How does a protein loop grip a surface where greasy side chains sit among polar and charged ones? This site on an A-kinase anchor protein 7-like phosphoesterase domain-containing protein from [Myrmecia] bisecta mixes leucine, methionine, valine and proline with asparagine, arginine and glutamate. A binder has to cover the hydrophobic parts while offering partners to the polar groups it takes away from water.

The target sequence: MRPTHFLALRLSDKAGVAETIRTVQAALAQHDQLWGSAVVDAKKAHFTLLTLTLATPDAEERALQRMATLSTLGGLTLQLAGLNTLDEGKVLFLDVEQGRSQLMAFANSVQRHFRAAGWKPDFPFVPHVTIAKASQLNKSQKSQMPPFDVARLPSLTVPLVWIGELHLCKMSQERAPQLGFRHALVTAVWP

The starting binder, a nanobody: QVQLVESGGGSVQAGGSLRLSCAASGSTDGITMMAWFRQAPGKGREGVAVISSSKSYADAVKGRFTISQDNAKNTLYLQMNSLKPEDTAMYYCAAVDGDIGDKYAFHSAYWAYWGQGTQVTVSS

A model of the two together, with the target as the first chain:
């Protein structure tokens, strides 16, 4: 059964994030036309902490109750910097330098919290803000796509961003690629 | 707030041995997995050995390297025997408080805490 919801730290409204992603995307397109066609919508920048399959209203309510029992957490101060790849070079992403370990600790604690209630994570958490991915392309294009060497792209640093909200997001069924964000159902407020 | 400090690096001739240590301090109670990575000049950081409930090794070091830990002292070790010039690299200790699984554990992006590294140089 496919995921219906996800827990996210949203970056779309943080100053400089979308601009930084678009700058990398423009440079990528100048170096490689196929990778330039694989870029994602920079306005949907986020970290996904956990995907969930909430097939019934009862399952959705249980997930909301589980989210409400997360311990009070301080906000995260992060610096989005550095470029890296995943999936054998098929996903290009903006990494985290300052605050990386705190982000991972928070995400892992969220995954453990939901695992204790029976929601096993599909994948371990890795901090990544997607810039481009081969799955944006058709099968023929993917077969021609070489791994990209991130050293060929400019090194960029975003100002520090502060994140104080965790969102339970419902996936859209609309044509919007990869991420059909809906408004958060529940926001955990951090002190 | 986990700090990792590596030690034990140095120069040896091919065929020699070294033992690396990694001292972990801070909020270590939640750490579930630890690992050694290495990075040769101009190369990416690659996994060498991983320890959790079991031990796993990169193919290039199987039979020559042994990962171990002393939980009472929060110390991770890498015993390196039969060293080769291609083992020359900066060696890093890593830790995480999640369950990465064997498939992903050798990729550096999944690890939360890192040491500064210790240099190992193997001359022929």
């Amino acid at each position: 059964m496919r995921p219906t919801h996800f827990l996210a730290l949203r970056l779309s409204d943080k100053a400089g994030v979308a601009e930084t992603i678009r700058t990398v995307q423009a440079a990528l397109a100048q170096h490689d036309q196929l990778w330039g066609s694989a870029v994602v919508d920079a306005k949907k920048a986020h970290f996904t902490l956990l995907t969930l399959t909430l097939a019934t209203p009862d399952a959705e309510e249980r997930a909301l109750q589980r989210m409400a029992t997360l311990s009070t957490l301080g906000g995260l101060t992060l610096q989005l910097a550095g470029l890296n790849t995943l999936d054998e070079g098929k996903v290009l992403f903006l990494d985290v330098e300052q605050g990386r370990s705190q982000l991972m600790a928070f995400a892992n604690s969220v995954q453990r919290h939901f695992r204790a209630a029976g929601w096993k994570p599909d994948f371990p958490f890795v901090p990544h803000v997607t810039i481009a991915k081969a799955s944006q392309l058709n099968k023929s294009q993917k077969s021609q796509m070489p791994p990209f060497d991130v050293a060929r792209l400019p090194s960029l640093t975003v100002p520090l961003v502060w994140i104080g909200e965790l969102h339970l997001c419902k996936m859209s069924q609309e044509r919007a690629p990869q991420l059909g964000f809906r408004h958060a159902l529940v926001t955990a407020v951090w002190p | 707030q986990v700090q990792l400090v590596e030690s034990g690096g140095g120069s040896v001739q091919a065929g020699g041995s070294l033992r690396l240590s990694c001292a972990a301090s801070g909020s270590t109670d939640g750490i579930t997995m630890m690992a050694w990575f290495r990075q040769a000049p101009g190369k990416g950081r690659e996994g060498v050995a991983v320890i959790s409930s079991s031990k796993s090794y990169a193919d290039a070091v199987k039979g020559r390297f042994t990962i171990s830990q002393d939980n009472a002292k929060n110390t991770l070790y890498l015993q390196m025997n039969s060293l080769k010039p291609e083992d020359t690299a900066m060696y890093y200790c890593a830790a995480v408080d999640g369950d990465i699984g064997d498939k992903y554990a050798f990729h550096s992006a999944y690890w939360a805490y890192w040491g500064q590294g210790t240099q190992v140089t193997v001359s022929s």

Every structure and every verdict on binding here comes from computation, with no experiment behind it. Residues are numbered sequentially along each chain rather than by an antibody scheme. Mutations are always in the binder, in its third binding loop (CDR3) unless noted, and each variant is built on the running best and compared with it.

Asp99Glu + Tyr110Asn + Tyr113Phe ranks far worse than the starting design. Originally, binder Tyr110 lies against target Leu86, Pro124 and Val126, binder Tyr113 rests on target Ser101, and binder Asp99 only grazes the surface. The variant cannot be placed with confidence, plausibly because a small, polar asparagine is a poor cover for that hydrophobic patch.

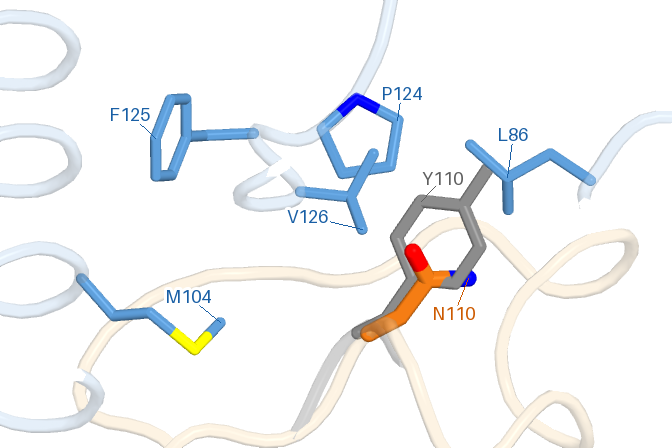
Tyr110Asn overlaid on the earlier pose, with the old side chain gray, the new one orange, and target residues including Leu86, Pro124 and Val126 blue. Throughout, dashed lines are the polar contacts of just the one model drawn; the description keeps to bonds found in a majority of the models.

Gly98Arg + His107Glu + Tyr110Leu also scores far below the start. Besides the tyrosine, it removes a histidine that hydrogen-bonds to the backbone of target Thr85 and leans on Leu86. No reliable pose emerges, so lost contacts and new charges are both possible causes.

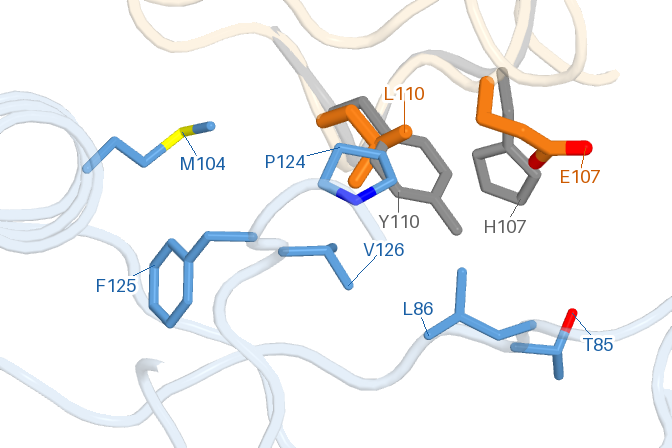
Tyr110Leu and His107Glu overlaid on the earlier pose, near target Thr85, Leu86 and Pro124.

With Gly98Thr + Ser108Asn + Trp111Tyr, computed binding goes up, making this the running best. The threonine settles against target Asn108, which glycine hardly reached. The binder's own new Asn108 hydrogen-bonds to target Asn84, where the shorter serine had no steady partner, and binder position 111 keeps its backbone bond to target Arg100. Either added contact could contribute to the gain.

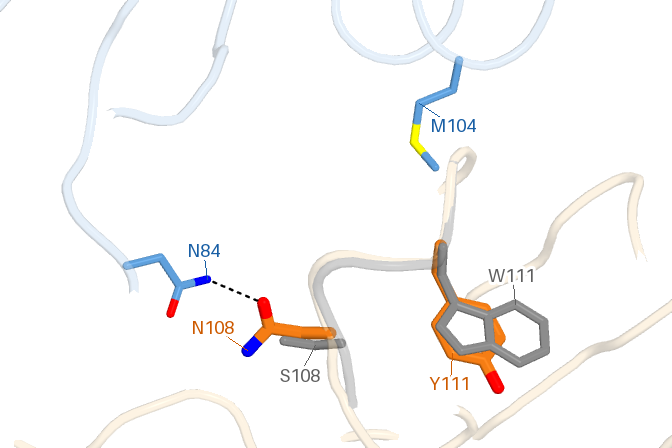
Trp111Tyr and Ser108Asn with target Asn84 and Met104.

Tyr104Leu + Ala112Leu + Tyr113Gly is predicted to bind far more weakly. The original side chains rest on target Pro124, Met104 and Ser101, respectively, and the variant has no dependable placement. Leucine may crowd the space alanine occupied, while glycine removes a packing surface altogether.

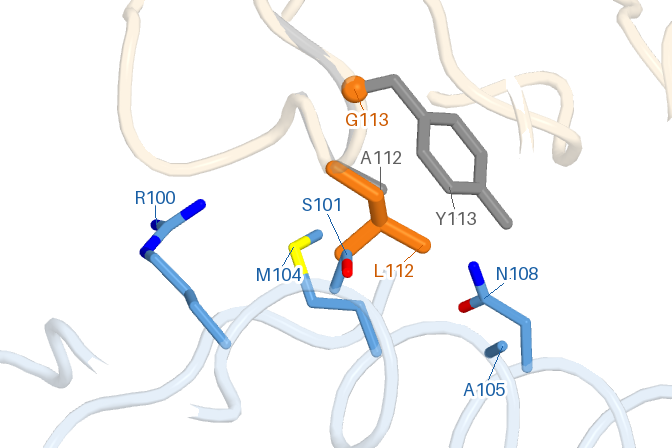
Ala112Leu and Tyr113Gly overlaid on the earlier pose, beside target Ser101 and Met104.

Tyr104Trp + His107Asn ranks about the same as the running best and is not kept. Tryptophan covers target Pro124 as tyrosine did. The asparagine loses histidine's bond to target Thr85 and only brushes Leu86, and binder Asn108 loses its bond to target Asn84. The contacts do not explain why these losses cost so little.

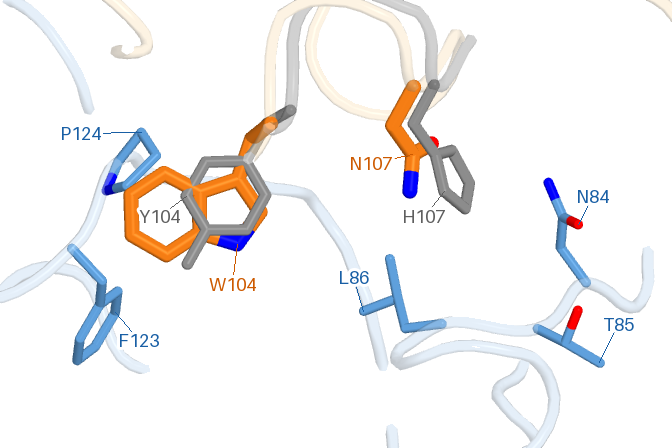
Tyr104Trp and His107Asn with target Thr85, Leu86 and Pro124.

Computed binding goes down with Thr98Ile + Tyr111Phe + Tyr113Leu. Isoleucine still meets target Asn108, and phenylalanine keeps the backbone bond to target Arg100, but leucine scarcely reaches target Ser101. That thinner contact may be the cost, though all three mutations also remove a hydroxyl group.

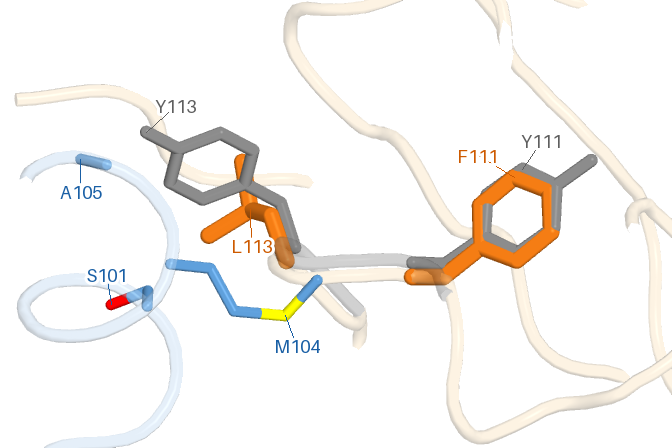
Tyr111Phe and Tyr113Leu with target Ser101, Met104 and Ala105.

Thr98Lys + Tyr104Ala + Tyr110Val + Tyr113Ser ranks far worse. Three rings that covered the target's hydrophobic patch and Ser101 give way to small side chains, and a charge replaces the threonine beside target Asn108. The pose becomes uncertain, perhaps because so much packing surface disappears at once.

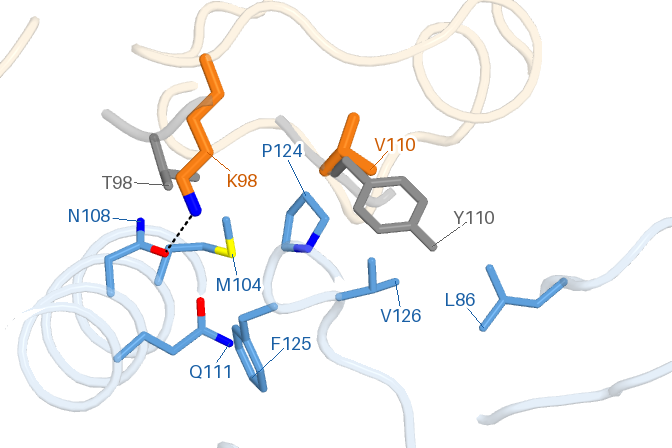
Tyr110Val and Thr98Lys with target Leu86, Asn108 and Val126.

Ile100Phe + Tyr104Phe + His107Gln + Ala109Gly scores far below the running best. Beforehand, binder His107 bonds to target Thr85, the backbone of binder Ala109 bonds to target Arg100, and the other two residues lie by target Pro124. Afterward there is no trustworthy pose. Glycine can make the same backbone bond, but its flexibility might loosen the loop.

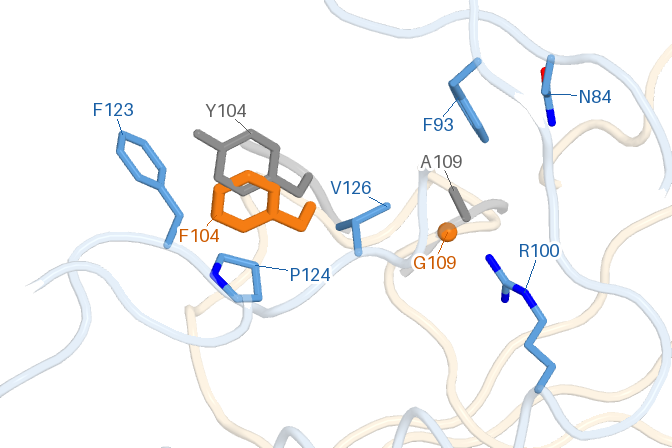
Ala109Gly and Tyr104Phe with target Phe93, Arg100 and Pro124.

For Thr98Arg + Tyr110Ile, computed binding drops sharply. The new contacts cannot be assigned with confidence. Isoleucine is hydrophobic, but its branched shape may not span target Leu86, Pro124 and Val126 as a flat ring does, and arginine may be too long for threonine's place against target Asn108.

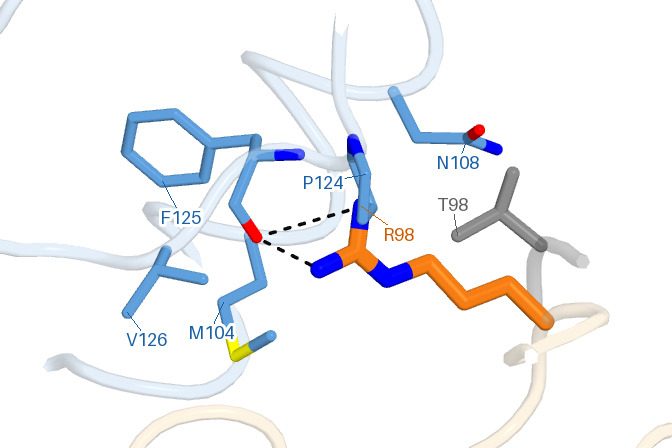
Thr98Arg with target Met104, Asn108 and Pro124.

Asn108Leu + Tyr110Trp is predicted to bind far worse. Leucine cannot make asparagine's side-chain hydrogen bond to target Asn84, and tryptophan may be too bulky for tyrosine's seat on the hydrophobic patch. With two changes and no credible pose, the blame cannot be divided.

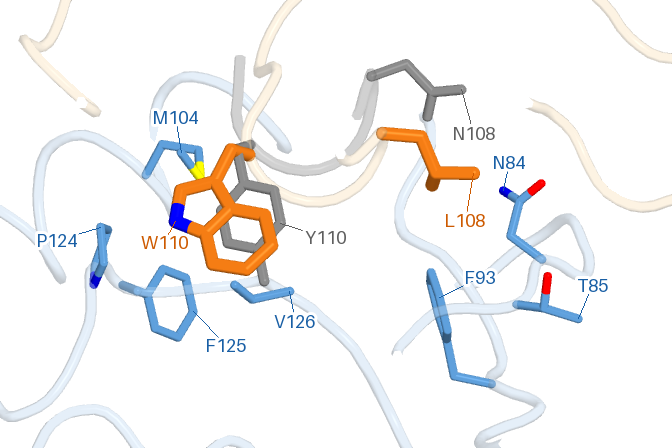
Tyr110Trp and Asn108Leu with target Asn84, Pro124 and Val126.

Tyr104Val + Asn108Ile likewise ranks far worse. Valine only skims target Pro124, where tyrosine made solid contact, and isoleucine trades the hydrogen bond for glancing contact with target Asn84 and Arg100. A branched, nonpolar side chain probably suits those polar neighbours poorly.

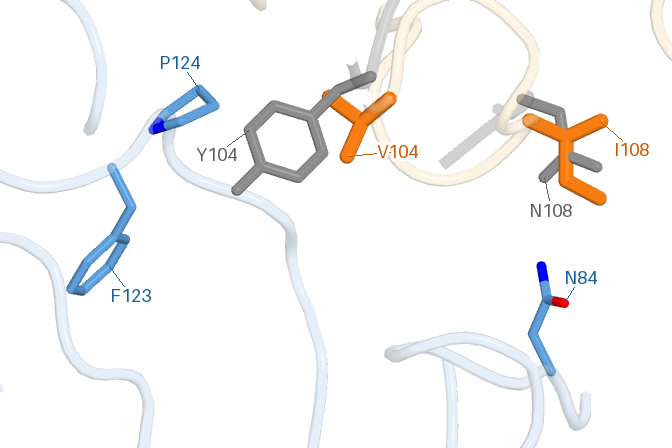
Asn108Ile and Tyr104Val with target Asn84, Phe123 and Pro124.

Ser54Gly + Tyr104Phe + Asn108Ser + Tyr110Arg sends computed binding steeply down. Binder Ser54, in CDR2, had no steady contact, and the starting design already tolerated serine at 108. No convincing pose is found, and a likely suspect is the arginine, which puts a charge where tyrosine met target Leu86, Pro124 and Val126.

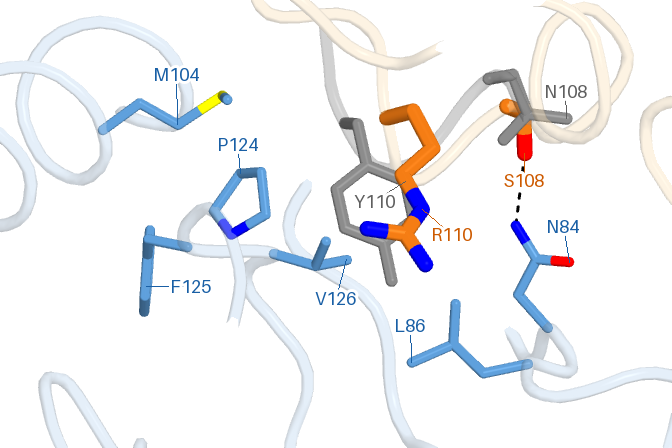
Tyr110Arg and Asn108Ser with target Asn84, Leu86 and Val126.

Met33Ala + Tyr104Gln is predicted to bind more tightly and becomes the running best. Binder position 33, in CDR1, has no steady target contact before or after, and glutamine touches target Pro124 more lightly than tyrosine did. Binder Asp97 also loses its hydrogen bond to target Asn108, and binder Tyr110 its contact with target Leu86. These changes do not account for the gain, but a ring at binder position 104 appears dispensable.

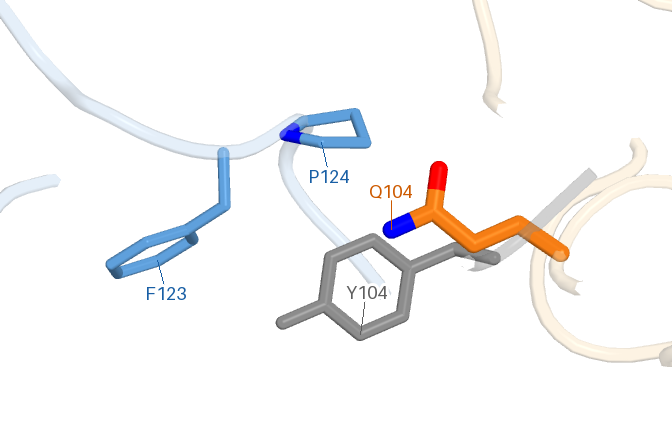
Tyr104Gln with target Phe123 and Pro124.

Tyr111Ala + Tyr113Ser scores far below the new running best. The first tyrosine bonded to target Arg100 through its backbone, and the second lay against target Ser101. Alanine could in principle keep that bond, yet the variant has no reliable pose, suggesting that one or both rings help seat the loop.

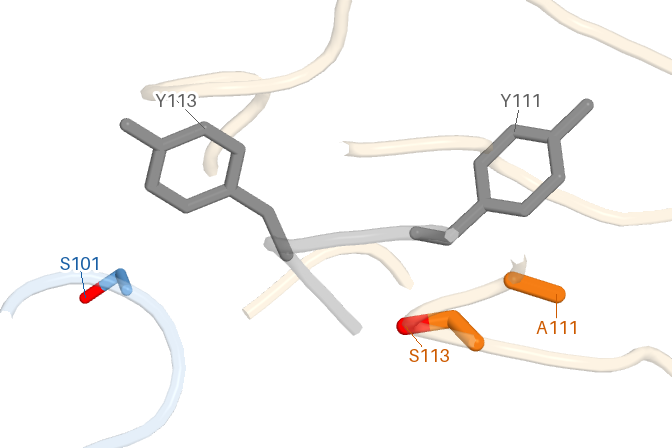
Tyr111Ala and Tyr113Ser with target Ser101.

Tyr110Trp + Tyr111Ile + Ala112Arg + Tyr113Asp is predicted to bind much more weakly. It rewrites the stretch that meets target Pro124 and Val126 and the helix carrying Arg100, Ser101 and Met104, leaving the placement in doubt. A long, charged arginine seems ill suited to alanine's spot against that helix, although any of the four changes could contribute.

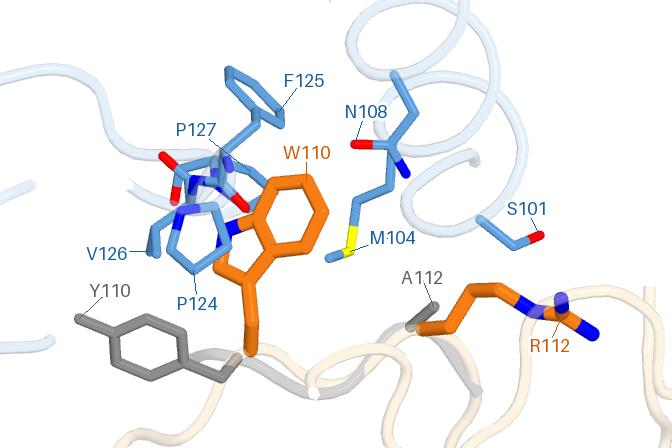
Tyr110Trp and Ala112Arg overlaid on the earlier pose, near target Ser101, Met104 and Val126.

Thr32Lys + Asp97Gln + Gly101Ser + Asp102Glu ranks better and is kept. None of these binder positions, the first of them in CDR1, holds a steady target contact before or after, so direct contacts offer no explanation. A change in loop shape or the more positive net charge might be responsible.

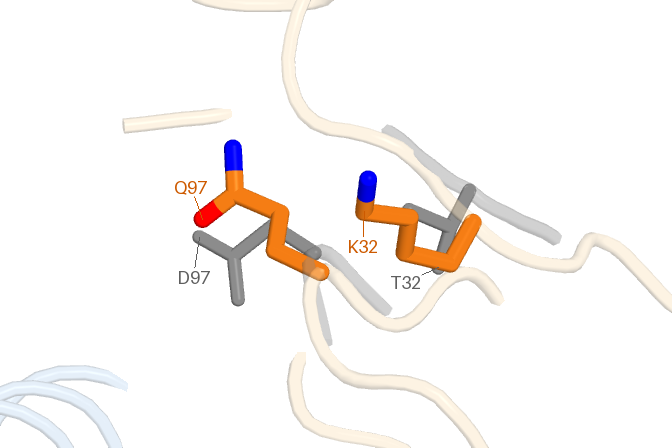
Asp97Gln and Thr32Lys, with no target residue close enough to be drawn.

That variant is the overall best, ranking far better than the start: QVQLVESGGGSVQAGGSLRLSCAASGSTDGIKAMAWFRQAPGKGREGVAVISSSKSYADAVKGRFTISQDNAKNTLYLQMNSLKPEDTAMYYCAAVQTDISEKQAFHNAYYAYWGQGTQVTVSS

It carries Gly98Thr + Ser108Asn + Trp111Tyr, then Met33Ala + Tyr104Gln, then Thr32Lys + Asp97Gln + Gly101Ser + Asp102Glu. Its interface is confidently predicted and runs through CDR3. Binder Lys103 forms a salt bridge with target Glu88, binder Ile100 and Gln104 both rest on target Pro124, and binder Tyr110 again reaches target Leu86.

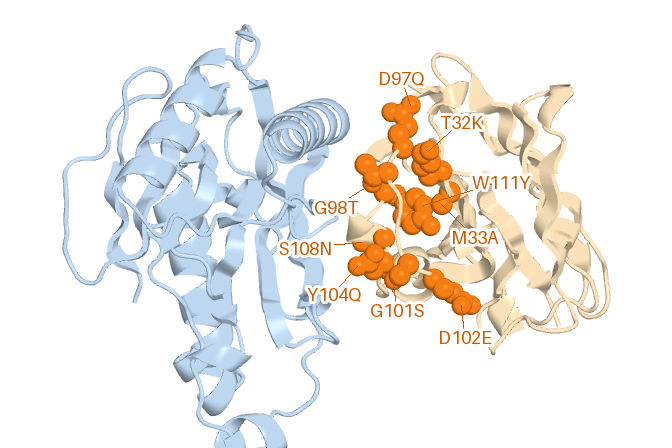
The whole final complex, with the target pale blue, the binder pale orange, and side chains that differ from the start as orange spheres.

The predictions favor a binder with tyrosine at 110, spread across target Leu86, Pro124 and Val126. Along the target helix, they favor a small Ala112 against target Ser101 and Met104, Tyr113 against Ser101, and backbone hydrogen bonds from binder positions 109 and 111 to target Arg100. Polar binder residues complete the fit: Thr98 against target Asn108, Asn108 with target Asn84, Lys103 with target Glu88, and His107 with the backbone of target Thr85. Binder positions 104 and 107 allow some variation.

The changes to avoid are replacing binder Tyr110 or Tyr113, enlarging position 112, putting a long positive side chain at 98, and making 108 hydrophobic. Every variant that does one of these ranks worse, though always alongside other mutations, so each warning is an inference. The predicted gains come from keeping those two tyrosines and adjusting the residues around them, including some with no steady hold on the target.